User: The target is a MerR family transcriptional regulator, possibly just one domain, and the design is a 71-residue minibinder.

Target: MPEKRAKAAYMISAVARQYNIHPQTLRLYEREGLLKPSRSEGNTRLYTDEDLERLELILKLTRDLGVNLAGVEIILNMREKMLEMQRQMEEFIQSLNEELAERFRQWPKESKASLIPVINLPPTPARSGRAESKKGGEAGRQS

Starting binder: MNIFLSFLISFIKIFIKEFKKFGFSKKQIRKILKLIFSDQFPKYLKYKKERGDDATFDTLDDFIEKVLKEN

Computed backbone of the complex, before any changes:
Amino acid sequence: MPEKRAKAAYMISAVARQYNIHPQTLRLYEREGLLKPSRSEGNTRLYTDEDLERLELILKLTRDLGVNLAGVEIILNMREKMLEMQRQMEEFIQSLNEELAERFRQWPKESKASLIPVINLPPTPARSGRAESKKGGEAGRQS
Amino acid sequence: MNIFLSFLISFIKIFIKEFKKFGFSKKQIRKILKLIFSDQFPKYLKYKKERGDDATFDTLDDFIEKVLKEN
């Protein structure tokens, strides 16, 4: 069951073995800011599945495409910014559709049918587990 | 044009501009874009099928080449 709920975490030696990479290379990627593994209470590096997805991309960029680490950093930072903006756009559009539908229920019948825009969205998760982009604030509920 | 496609096009244009500024060649840019957008394109194909939108790029390669040609 570890794949869904708990963040699976791997030690640097297991990651090095799995990806056929020297542990010093993983430490280099951390020093360069390309990977940011968390630390256990014993100060041992722990790599999550998200860290491993990032490592796989680093390895493809370096080994397959010959990109140096400065270029890898630029590529990864831009991709992260894109993904965050995509997530924010999707949440914003979803909240607009919900707000417009609610306001439409309150409008007189004769003015309704053509006024509610339906914005096509890519598939998104339901509003659950997303803590960052709290547009409308109250969606996160009270805490 | 659907919003997801417009989003992808906008970001690929931004990526091309920044990668050229950094000094990547057009050949390198093509390969990098194919790699970093490989997981986004299946989402587009699923969305296109669900909505019946036929602004049509059937492969990621065709999509990237069109944007590169226009930029």

Where does the binder sit?

Expert: Its first two helices cover a largely nonpolar, methionine-rich helical surface, running from the target's Leu57 to about Met89, and reach a loop around its Pro122. All structures and binding outcomes here are computed, not measured.

User: In the first step, which way do Phe19Leu and Pro42Glu together move binding?

Expert: Upward, in the prediction, making this the current lead. On helix 1, Leu19 packs against target Ile75 and Met78 as phenylalanine did, while position 42 on helix 2 has no steady contact either way. The pose shifts, and binder Phe15 loses target Met82, and binder Asp39 its salt bridge to target Arg79. Neither edit can be credited alone.

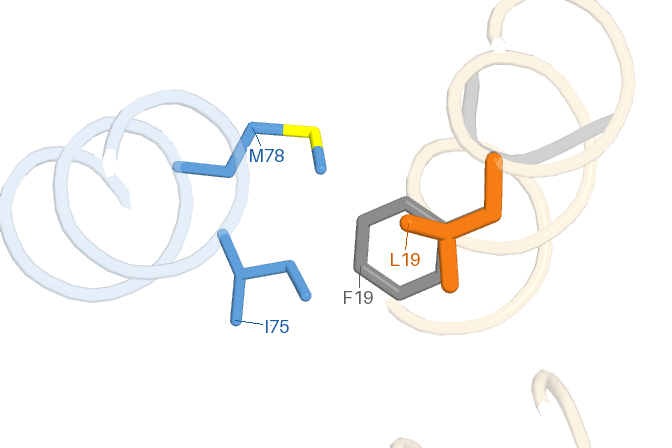
Phe19Leu beside target Ile75 and Met78, with the old side chain gray, the new orange and target residues blue. Each close-up shows one of several predicted models, with close polar atoms joined by dashes; only those that persist from model to model count as bonds in the text.

User: Does Phe4Tyr improve binding?

Expert: Yes, it is predicted to, and it joins the current lead. Early in helix 1, Phe4 only grazes target Gln86, whereas tyrosine packs on target Met89 and hydrogen-bonds to Glu90. The added hydroxyl probably helps by giving the ring a polar anchor.

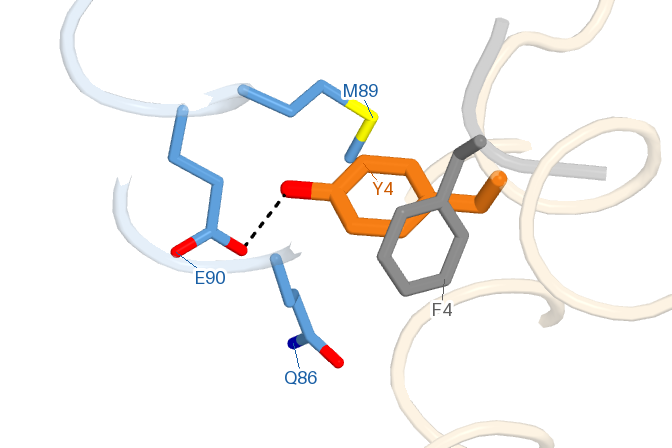
Phe4Tyr with target Gln86, Met89 and Glu90.

User: Do Ser6Val and Phe22Ala weaken or strengthen the grip?

Expert: Neither, as modelled, so the current lead stands. Position 6 makes no steady contact. At the end of helix 1, Phe22 covers target Ala70, Gly71 and Ile74, while alanine just brushes Ile74, suggesting that this packing is dispensable.

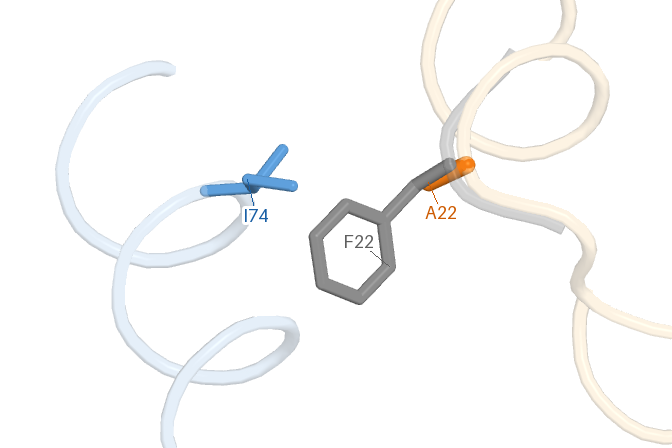
Phe22Ala with target Ile74.

User: Is Ile32Thr worth pursuing?

Expert: No, predicted binding is far worse. Both side chains pack from helix 2 against target Ile75, but threonine is smaller and carries a hydroxyl, likely a poor match for that greasy surface.

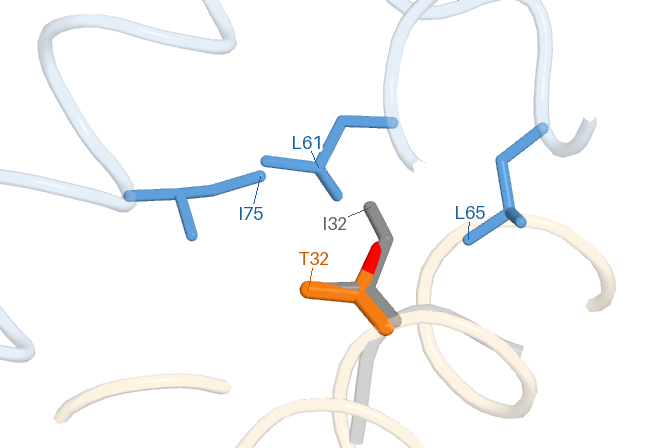
Ile32Thr with target Leu61, Leu65 and Ile75.

User: Where does Arg51Met take binding?

Expert: The prediction stays put, so it is left out. Arg51 on helix 2 has no steady partner, and methionine merely skims target Pro122, apparently too lightly to matter.

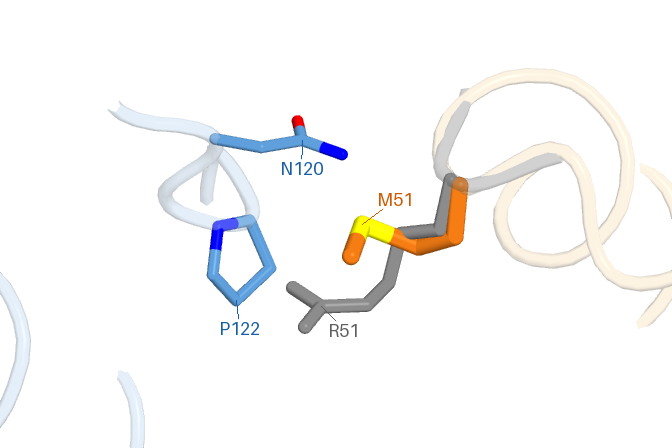
Arg51Met with target Asn120 and Pro122.

User: Do Phe11Val and Glu18Asp improve binding?

Expert: No, they are computed to be roughly neutral and are not kept. On helix 1, Val11 retains target Met82 but loses Met85, and Asp18 still meets target Met78. Binder Phe15 also loses target Arg79. The ring at 11 seems unnecessary.

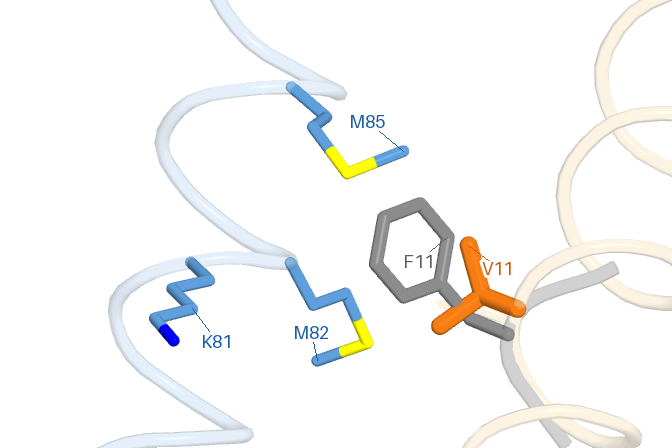
Phe11Val with target Lys81, Met82 and Met85.

User: Does Asp39Val loosen or tighten the hold?

Expert: The expected hold is essentially unchanged, as is the current lead. With its salt bridge already gone, this helix 2 position has no steady target contact as either residue, which may be why its charge is expendable.

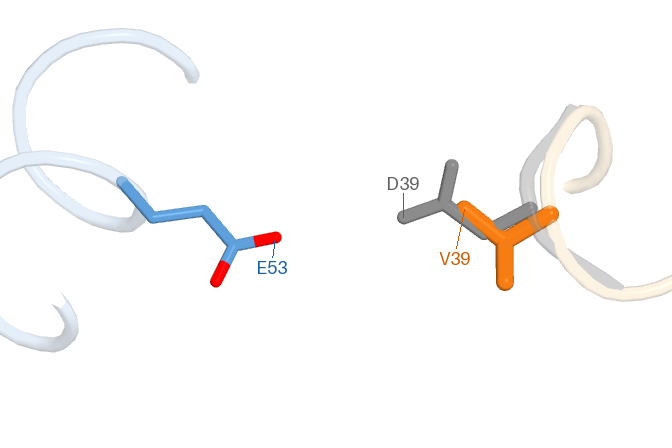
Asp39Val with target Glu53.

User: Is Phe7Leu worth pursuing?

Expert: No, it is predicted to bind worse. From helix 1, Phe7 spans target Met82, Met85, Gln86 and Met89, while leucine hardly reaches Met89. The pose shifts, binder Ile3 and Tyr4 lose Met89, and Tyr4's hydrogen bond to target Glu90 breaks. The broad ring probably seats this whole end of the helix.

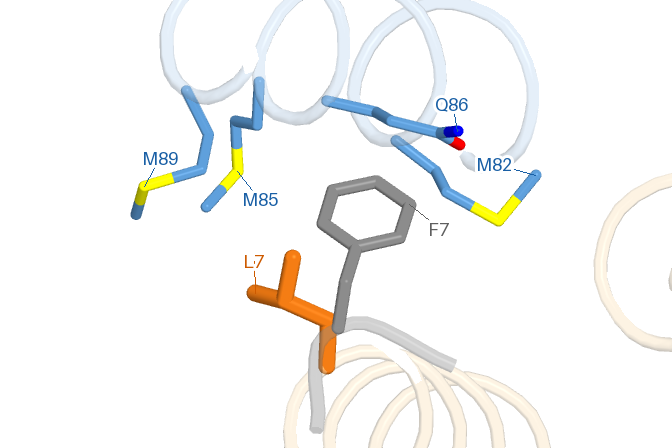
Phe7Leu with target Met82, Met85, Gln86 and Met89.

User: In what direction does Phe11Asn move binding?

Expert: Upward, by prediction, and it enters the current lead. The small, polar asparagine keeps target Met82 and gives up Met85. Valine did the same without a gain, albeit alongside another edit, so the contacts don't explain the improvement.

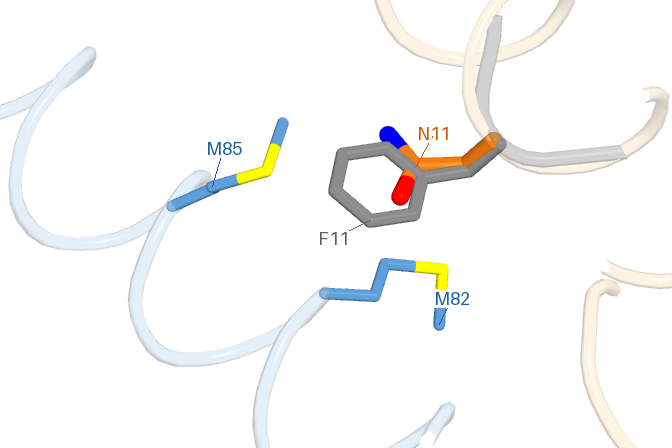
Phe11Asn with target Met82 and Met85.

User: Do Lys27Asp and Lys31Glu improve binding?

Expert: No, they are roughly neutral in the model and are dropped. On helix 2, position 27 has no steady contact, and Glu31 rests on target Leu65 as lysine did, presumably through its carbon stem rather than its charge. Binder Lys43 stops packing on target Gln86.

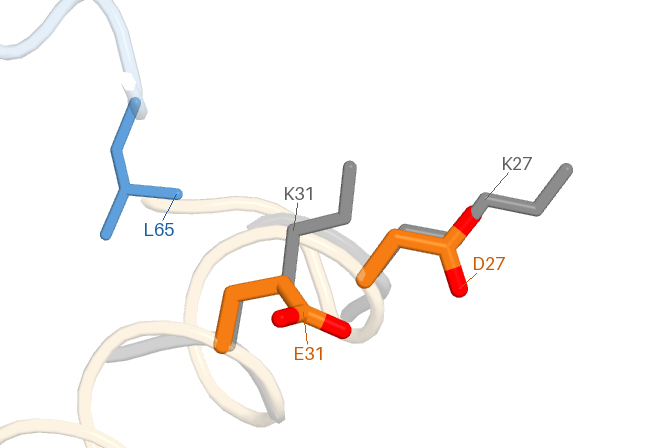
Lys31Glu and Lys27Asp with target Leu65.

User: Does Leu35Ile weaken or strengthen the grip?

Expert: Neither, computationally, so leucine stays. Leu35 on helix 2 contacts target Leu57, Lys60 and Leu61. Isoleucine keeps Lys60 and trades the others for Leu65, while binder Ile36 loses target Arg79. Either nonpolar shape appears acceptable.

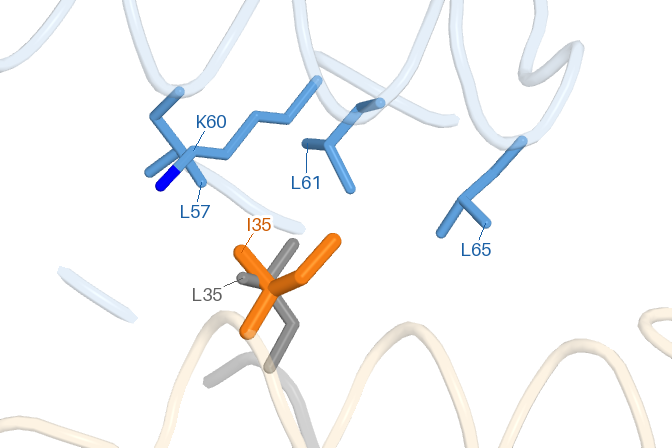
Leu35Ile with target Leu57, Lys60, Leu61 and Leu65.

User: Are Ile3Pro and Asp61Pro worth pursuing together?

Expert: Not for binding, which is predicted to be unchanged. Position 3 swaps target Met89 for Ile93, and proline is often tolerated in a helix's first turn. Binder position 61, on helix 3, has no steady contact before or after.

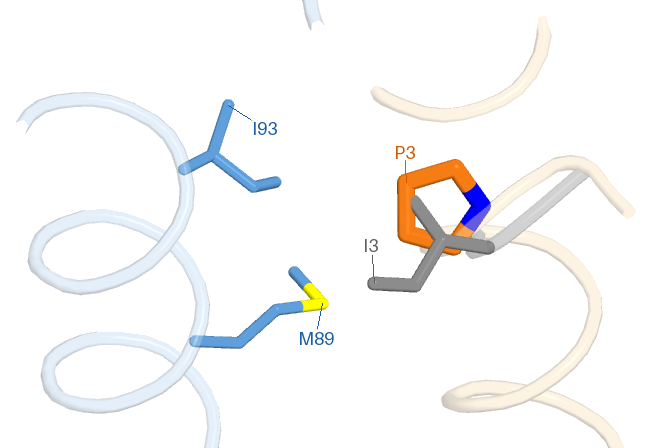
Ile3Pro with target Met89 and Ile93.

User: Which way do Ser38Pro and Asp39Glu move binding?

Expert: Sharply downward in the prediction, so they are rejected. Neither position steadily touches the target, before or after. Proline lacks a backbone amide hydrogen and may distort helix 2, but this pair cannot separate the two edits.

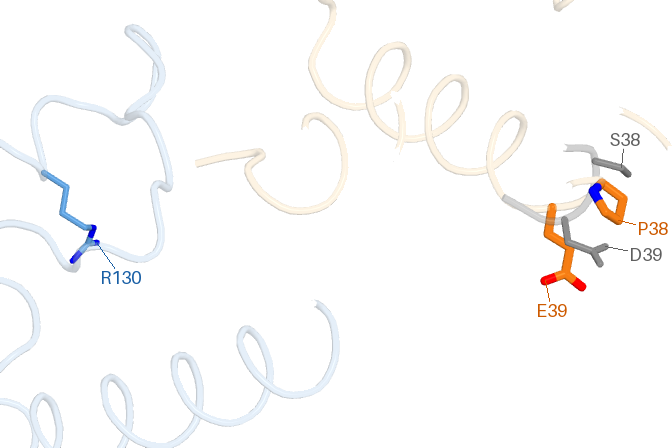
Asp39Glu and Ser38Pro with target Arg130.

User: Does Asp39Glu alone improve binding?

Expert: No, it is modelled as roughly neutral and is not kept. Glutamate, like aspartate, finds no steady partner. That points to Pro38, alone or in combination, as the cause of the previous drop.

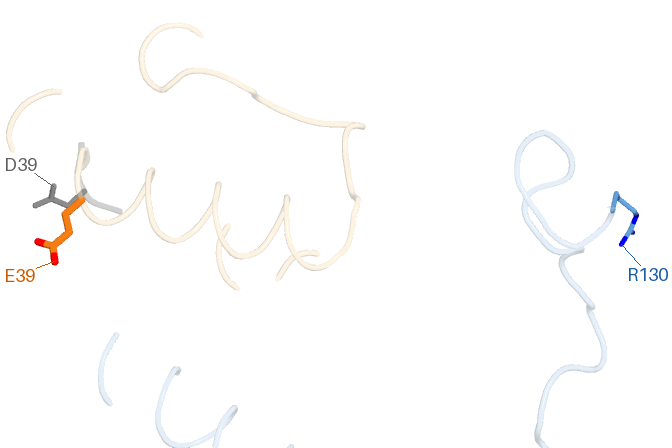
Asp39Glu with target Arg130.

User: Does Ile32Leu weaken or strengthen the grip?

Expert: It weakens the predicted grip, so isoleucine stays. Leucine keeps target Ile75 and adds Leu65, but binder Ile36 loses target Leu57 and Arg79. Taken with threonine, this suggests that position 32 needs both isoleucine's nonpolar bulk and its branching pattern.

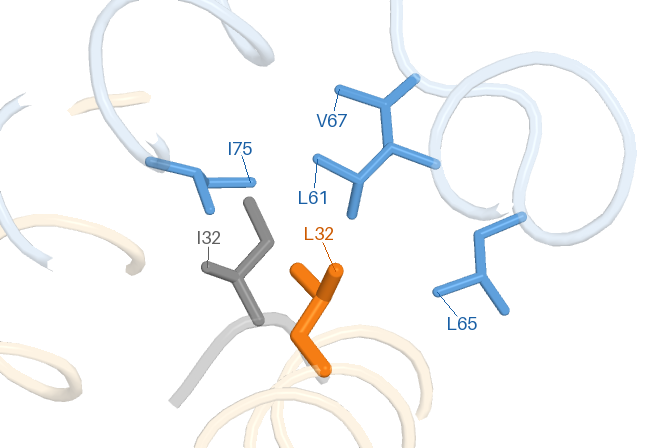
Ile32Leu with target Leu61, Leu65, Val67 and Ile75.

User: Is Phe37Leu worth pursuing?

Expert: Not for binding, where no real change is predicted. Leucine packs from helix 2 on target Met82 as phenylalanine does, though binder Phe15 loses target Arg79. A smaller nonpolar group seems sufficient here.

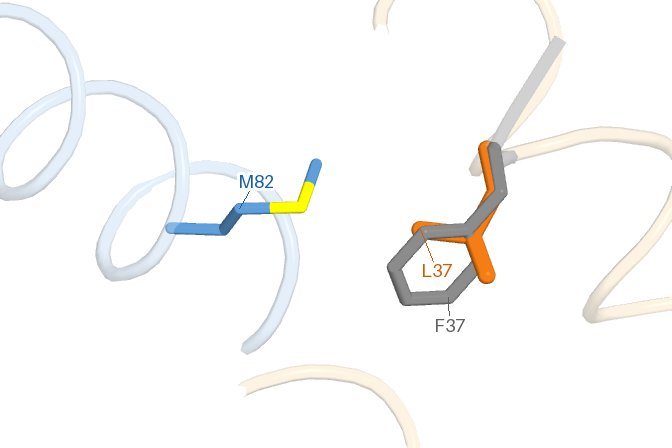
Phe37Leu with target Met82.

User: In what direction do Asp53Lys and Asp61Pro move binding?

Expert: Far downward, as computed, so both are discarded. Neither binder position, 53 in a loop or 61 in helix 3, has a steady target contact before or after, so contacts offer no explanation. Pro61 was tolerated alongside Pro3, which casts suspicion on the charge reversal at 53, though it is never tested alone.

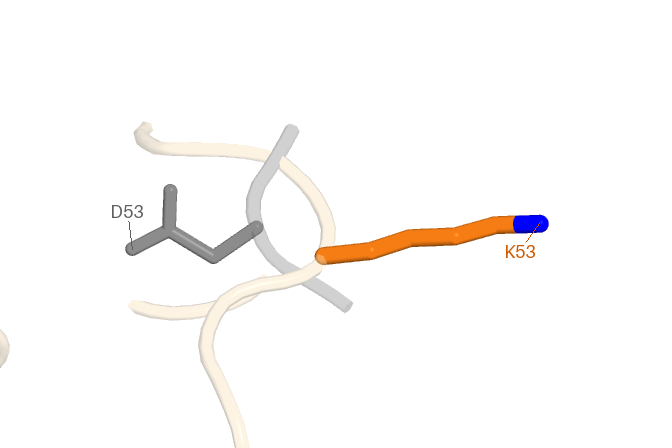
Asp53Lys, with no target residue near enough to draw.

User: Which design comes out best?

Expert: The one carrying Phe4Tyr, Phe11Asn, Phe19Leu and Pro42Glu. Its interface is confidently modelled, and it is predicted to bind far better than the start.

Final binder: MNIYLSFLISNIKIFIKELKKFGFSKKQIRKILKLIFSDQFEKYLKYKKERGDDATFDTLDDFIEKVLKEN

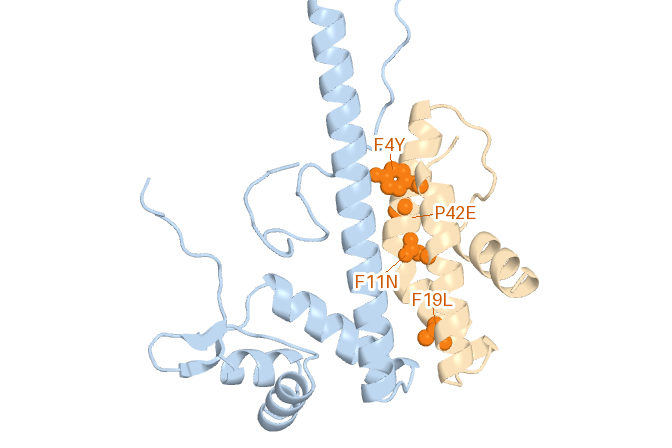
The final complex, with the target pale blue, the binder pale orange and the changed side chains as orange spheres.

User: What does this target want from a binder?

Expert: The predictions favor a well-fitted nonpolar core with polar anchors at its edge. On binder helix 1, that means phenylalanine at 7 across target Met82, Met85, Gln86 and Met89, and tyrosine at 4 reaching target Glu90. Asparagine is preferred to phenylalanine at 11, and leucine serves at 19 against target Ile75 and Met78.

On helix 2, they favor isoleucine at 32 against target Ile75, with some freedom among nonpolar side chains at 35 and 37. Binder Phe15 and Ile36 add packing, Gln40 hydrogen-bonds to target Gln86, and Lys43 forms a salt bridge with target Glu90, though these four are never edited.

The predictions disfavor shrinking Phe7 to leucine and replacing Ile32, even with its isomer. Proline at 38 and, less certainly, lysine at 53 also look best avoided, although neither steadily touches the target.